Biochemist: The target is a SnoaL-like domain-containing protein from Rhizorhabdus: MSDPHNLKLVERVIGAWKTRDSQVFFELFHHDVVYDDVPLGKVMKGHDQFREFYETSIVAFPDIAMTLVAATADAKAGGAEWTLSGTFTGETELLGKPTGKRFEIRGASFLRFEDGKISYLADYWDMVALSTQLGIGG

The starting nanobody, numbered sequentially along its chain, is: DVQLVESGGGVVQPGGSLRLSCVASGYTVSEYTNGWYRQAPGKEREKVAHILQSGTAKYADSAKGRFTISRDESKNTVYLQMNSLRPEDTAAYYCRAKGSLGREDYWGQGTLVTVSS

A model of the two together, with the target as the first chain:
């Protein structure tokens, strides 16, 4: 059965990416949240580690935005399909020199909820599509 | 083949200096982010410094003000100048060439630094 509160959490966390404000995420995340970027093999535990990950993403893609395509949530778990977009204009360790290229990729998230907040979020997306669109990785 | 060969380690007294070198072959140092990492006995490997493709350097808090990472493209070499060494800097030091998304990383074999009186 759908859970309107948790569905709203899914909608808000997807919409938070474009805000350039990590505090928007922390209103939605349990203090002990685990955020798992599966293709990157990076797991962020708690608000501080997620803040660093988000801030690095903004450096690479100052116009980063995530657009919700579909969402569902019940009392314990949720899911989202989304697109992620940005323009590679900032140098980072992971991505190297910016190419100025725009990307748009599809992805999905799996979420778990505790105490009215997101306690776990895993992102699944196509790393080859990203690297190809950005003109990196050969 | 890609190879990274570190040198310059040794035994030095507290307050002393060492310069580590990482000679690279099989790639051009300016085309990767290069870094120095260290691992003390019983501890996990940690980043000490890195230099981005652009030449911008970043340091761990423990290294700021004492260590300098640099590179010499004509020698295809990355350096770590370590000044004001302390006993807690004792570790094996490894250089790394960090691949872009979807590319492999490369590591050297390490060079030992011992800081003791």
């Amino acid at each position: 059965m759908s859970d309107p509160h948790n569905l709203k959490l899914v909608e808000r966390v997807i919409g938070a990416w474009k805000t350039r404000d990590s505090q928007v995420f922390f209103e939605l995340f349990h203090h002990d949240v685990v955020y798992d970027d599966v293709p990157l093999g990076k797991v962020m535990k708690g608000h501080d580690q997620f803040r660093e990950f988000y801030e690095t993403s903004i450096v690479a893609f100052p116009d980063i935005a995530m657009t919700l395509v579909a969402a569902t949530a019940d009392a314990k778990a949720g899911g989202a399909e989304w697109t992620l977009s940005g323009t590679f204009t900032g140098e980072t360790e992971l991505l190297g020199k910016p190419t100025g290229k725009r990307f748009e990729i599809r992805g999905a998230s799996f979420l778990r909820f505790e105490d009215g907040k997101i306690s776990y979020l895993a992102d699944y997306w196509d790393m080859v599509a990203l690297s190809t669109q950005l003109g990196i990785g050969g | 083949d890609v190879q990274l060969v570190e040198s310059g380690g040794g035994v030095v007294q507290p307050g002393g200096s060492l310069r580590l070198s990482c000679v690279a072959s099989g790639y051009t140092v300016s085309e990767y982010t290069n870094g120095w990492y260290r691992q003390a006995p019983g501890k996990e490997r940690e980043k000490v410094a890195h230099i981005l493709q652009s030449g911008t350097a970043k340091y761990a808090d423990s290294a700021k003000g004492r260590f300098t990472i640099s590179r010499d493209e004509s020698k295809n070499t990355v350096y770590l100048q370590m000044n004001s060494l302390r006993p807690e800097d004792t570790a094996a030091y490894y250089c790394r060439a960090k691949g872009s998304l979807g590319r492999e990383d490369y590591w050297g074999q390490g060079t030992l630094v011992t800081v003791s009186s």

Structural biologist: Every structure and outcome here comes from computation, with no assay behind it.

Biochemist: What does S100P do in the binder's CDR3?

Structural biologist: S100 only grazes target L94 and L95. The predicted effect is positive, and this variant becomes the template. Proline rests against target L95 and I136, probably adding nonpolar contact while stiffening the loop. Binder K98 gains a salt bridge to target E93, and binder L101 trades packing against L94 and L130 for S131.

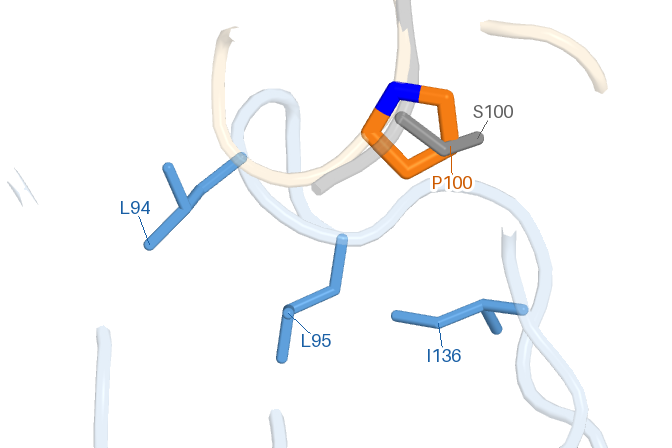
S100P is shown beside target L94, L95 and I136, with the old side chain gray, the new one orange and target residues blue. Only one of the repeated predictions is pictured each time, with dashes for its possible hydrogen bonds; the text counts only contacts that most of the models share.

Biochemist: And H50W, in CDR2?

Structural biologist: H50 just brushes target E93. Computed binding goes up, so the template keeps W50. Tryptophan makes equally little contact here, so the contacts don't explain the gain.

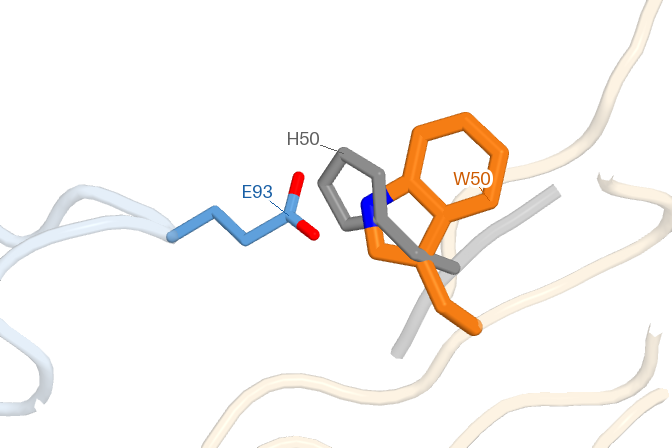
H50W is shown beside target E93.

Biochemist: What about L101V, in CDR3?

Structural biologist: L101 shares a backbone hydrogen bond with target L94 and nestles against L95, M127, S131 and I136. The variant is predicted to bind far worse. Valine keeps the hydrogen bond but packs only against M127, apparently too short to span this largely hydrophobic patch.

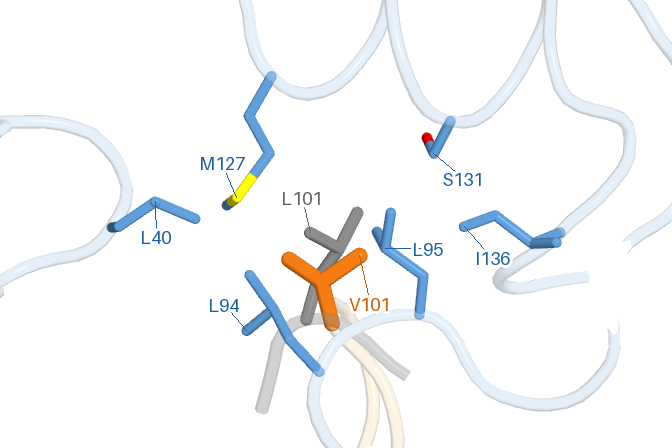
L101V appears with target L40, L94, L95, M127, S131 and I136.

Biochemist: How does P100Y fare?

Structural biologist: P100 lies against target L95 and I136. This variant ranks far lower. Tyrosine touches L95 and G96 but leaves I136, and binder Q53 loses its contact with G96. Giving up proline's fit and rigidity may be the cost.

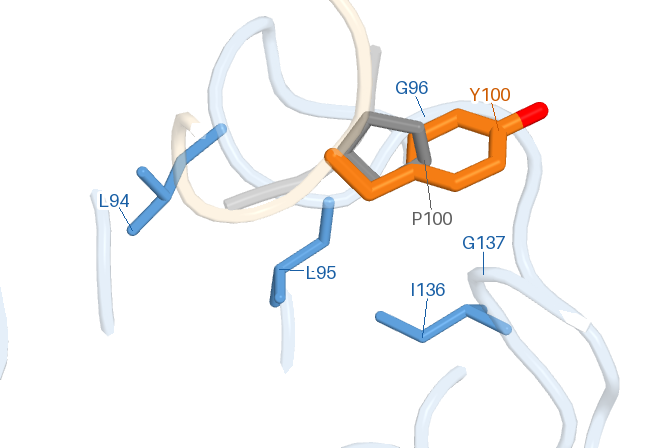
P100Y appears with target L94, L95, G96, I136 and G137.

Biochemist: And Q53Y, in CDR2?

Structural biologist: Q53 hydrogen-bonds through its backbone to target E91, lies along G96 and K97, and bonds to the backbone of K97. The predicted effect is strongly negative. Tyrosine preserves everything except the bond to K97, suggesting that the glutamine amide matters.

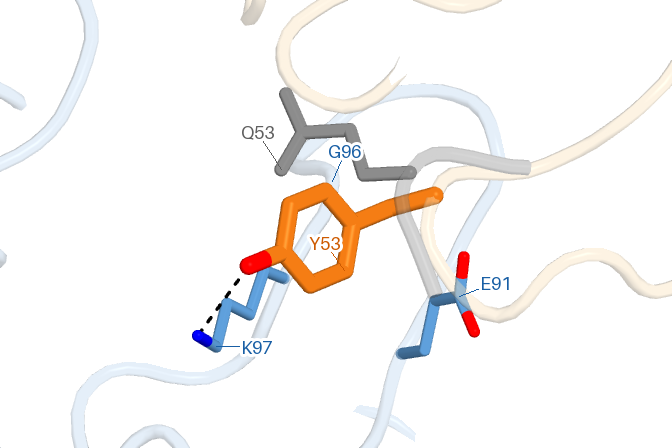
Q53Y is shown beside target E91, G96 and K97.

Biochemist: What if W50Y, S54T and L101Y come together?

Structural biologist: W50 grazes target E93, S54 hydrogen-bonds to E91 and touches K97, and L101 occupies the patch around L95 and M127. Computed binding goes down sharply. Yet Y50 packs against E93, T54 keeps the bonds to E91, and Y101 reaches target L40 and hydrogen-bonds to S131. These contacts don't account for the drop, and this variant cannot single out a cause.

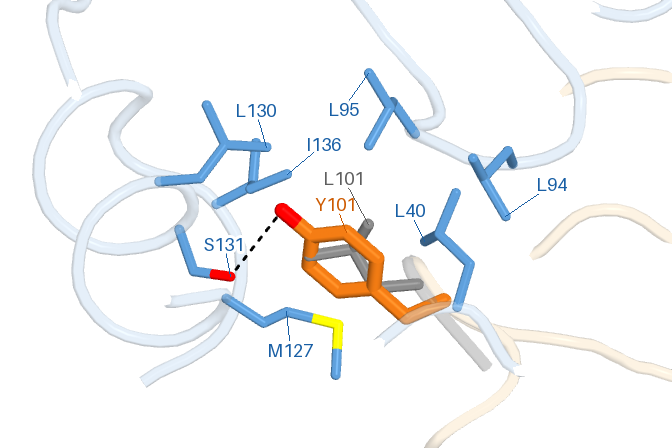
L101Y appears with target L40, L94, L95, M127, L130, S131 and I136.

Biochemist: How about K58H in CDR2, with G99Y and R103L in CDR3?

Structural biologist: Neither K58 nor G99 has a steady partner, and R103 only skims target S131 and G137. The variant is expected to be a stronger binder, and all three substitutions enter the template. Y99 lies against target I136 and G137 and hydrogen-bonds to the G137 backbone. L103 meets target M127, binder L101 regains L130, and H58 has no lasting contact. Wider coverage of the hydrophobic patch is a plausible reason, though no substitution is isolated.

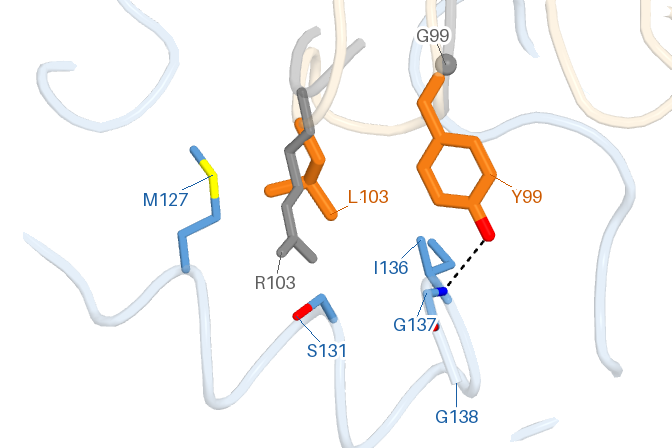
R103L and G99Y appear with target M127, S131, I136, G137 and G138.

Biochemist: What happens with Q53W, K98N and Y99V?

Structural biologist: Q53 holds target G96 and K97, K98 now scarcely reaches E93, and Y99 covers I136 and G137. The combination ranks far lower. No reliable bound arrangement emerges, so new contacts can't be read. Losing the side chains that bond to the target's backbone could contribute.

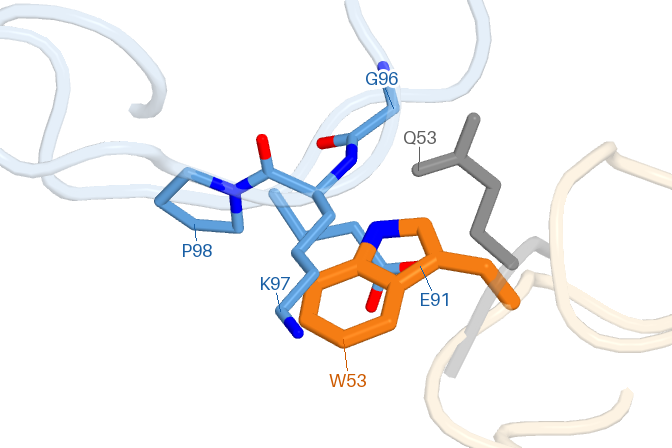
Q53W is shown beside target E91, G96, K97 and P98.

Biochemist: And L52R, in CDR2?

Structural biologist: L52 sits against target E91 and E93. With arginine, the nanobody is predicted to bind far worse, and its placement becomes uncertain. Nearby glutamates don't guarantee that a positive charge fits: leucine may be packing against their nonpolar stems, in a space unsuited to a long, charged side chain.

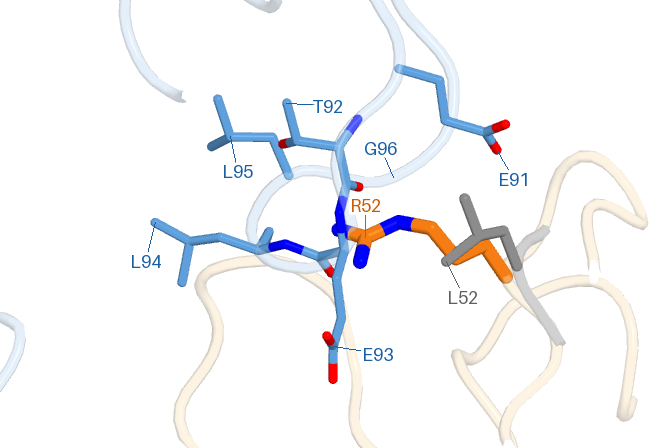
L52R is laid onto the earlier design's pose, with target E91, T92, E93, L94, L95 and G96.

Biochemist: What does Q53W do alone?

Structural biologist: Q53 touches target G96 and K97 and bonds to the K97 backbone. Computed binding goes down steeply. Tryptophan spreads across E91, G96, K97 and P98 and makes a backbone hydrogen bond to E91, but the bond to K97 disappears. As with tyrosine, an aromatic surface seems unable to replace it.

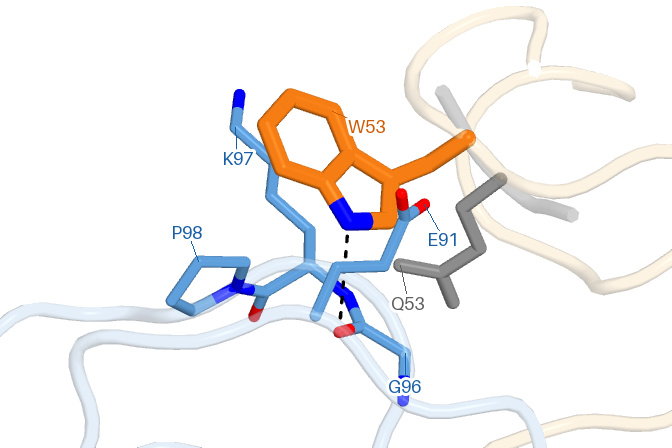
Q53W appears with target E91, G96, K97 and P98.

Biochemist: How does L52I compare with the template?

Structural biologist: L52 rests on target E91 and E93. The variant is expected to be a weaker binder, though the loss is smaller than with arginine. Isoleucine touches the same residues, so the contacts offer no explanation. Branching nearer the backbone may fit less comfortably.

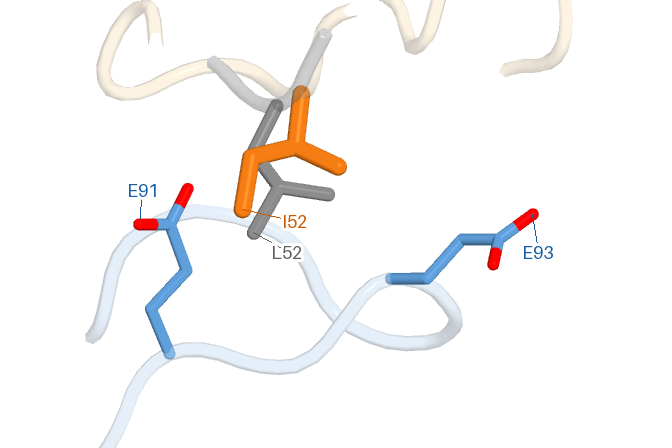
L52I is shown beside target E91 and E93.

Biochemist: And L103M?

Structural biologist: L103 leans on target M127. Computed binding is essentially unchanged, and the template keeps leucine. Methionine only brushes S131 and I136, while binder Y99 loses its packing against I136. That suggests the contact between position 103 and M127 is dispensable.

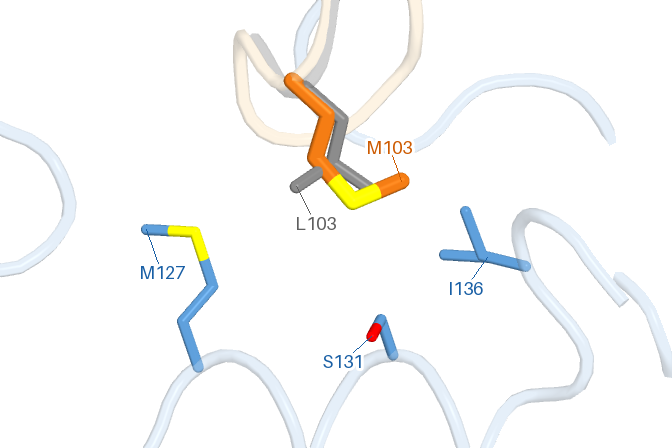
L103M appears with target M127, S131 and I136.

Biochemist: What about T33Y in CDR1, together with S54D and K98R?

Structural biologist: T33 sits against target E93, S54 hydrogen-bonds to E91, and K98 grazes E93. The predicted effect is strongly negative, with no dependable picture of the complex. Aspartate might repel E91, or the larger side chains might crowd E93, but their effects can't be separated.

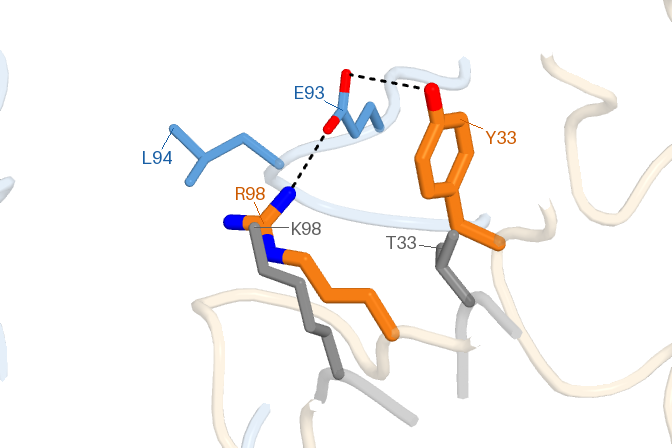
T33Y and K98R are shown beside target E93 and L94.

Biochemist: And L101P?

Structural biologist: L101 bonds to the backbone of target L94 and contacts L95, M127, L130 and S131. The variant ranks far lower and cannot be placed with confidence. Proline lacks both a backbone amide hydrogen and leucine's reach, so it probably disrupts bonding and packing alike.

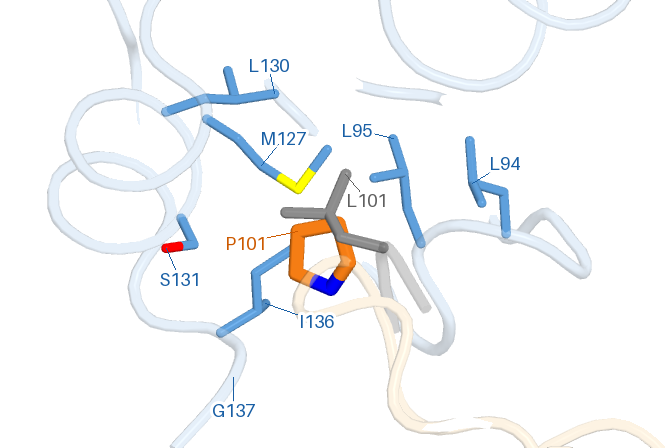
L101P appears with target L94, L95, M127, L130, S131, I136 and G137.

Biochemist: How do L52Y, Q53M and Y99N fare together?

Structural biologist: L52 meets target E91 and E93, Q53 holds G96 and K97, and Y99 covers I136 and G137. This is expected to be a much weaker binder, and its position on the target is unresolved. Added bulk at 52, the missing amide at 53 or the lost ring at 99 could each contribute.

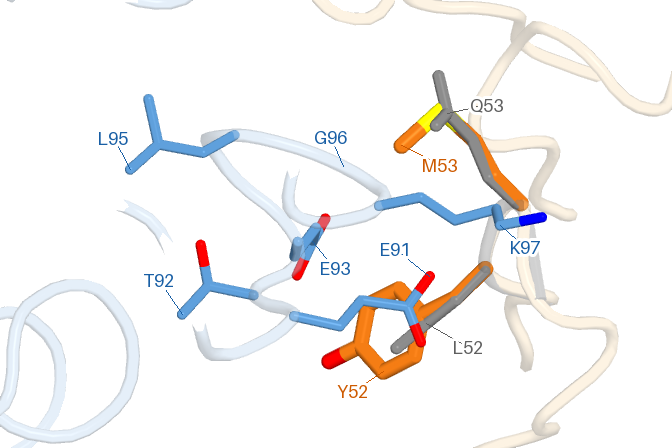
Q53M and L52Y are laid onto the earlier design's pose, with target E91, T92, E93, L95, G96 and K97.

Biochemist: What does L101Y do by itself?

Structural biologist: L101 has its backbone bond to target L94 and lies among L95, M127, L130 and S131. The variant is predicted to bind far worse, with no trustworthy arrangement to inspect. Taken with valine and proline, this suggests that the site selects for leucine's size and shape.

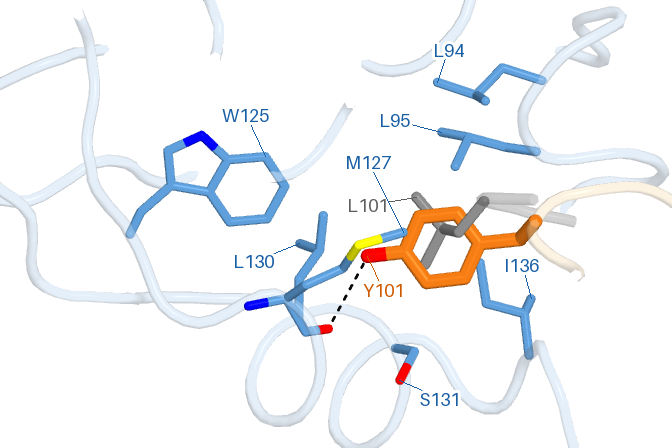
L101Y appears with target L94, L95, W125, M127, L130, S131 and I136.

Biochemist: Which design ranks highest overall?

Structural biologist: The one carrying H50W, K58H, G99Y, S100P and R103L: DVQLVESGGGVVQPGGSLRLSCVASGYTVSEYTNGWYRQAPGKEREKVAWILQSGTAHYADSAKGRFTISRDESKNTVYLQMNSLRPEDTAAYYCRAKYPLGLEDYWGQGTLVTVSS

It is predicted to bind far better than the start, with moderate confidence in the modelled interface.

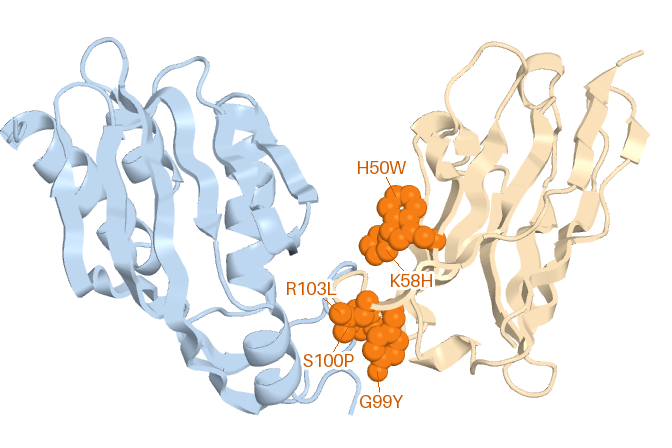
The whole final complex shows the target in pale blue and the binder in pale orange, with side chains that differ from the start as orange spheres.

Biochemist: So what does this target want from a binder?

Structural biologist: The predictions favor covering two neighboring surfaces. Along the target loop from E91 to K97, they favor binder leucine at 52 for packing, glutamine at 53 for bonding to the K97 backbone, and serine at 54 for bonding to E91. Target E93 is held by packing from binder T33, a salt bridge from framework K47 and, in the final model, packing and a hydrogen bond from W50.

On the target's hydrophobic patch of L95, M127, L130 and I136, they favor proline at binder position 100 and leucine at 101, with its backbone bonded to target L94. Tyrosine at 99 extends the interface to target G137, though its benefit is seen only in combination, and 103 accepts leucine or methionine.

They disfavor aromatics at 53, arginine or isoleucine at 52, tyrosine at 100, and valine, proline or tyrosine at 101. At these positions, a matching shape and well-placed hydrogen bonds appear to count for more than a larger side chain.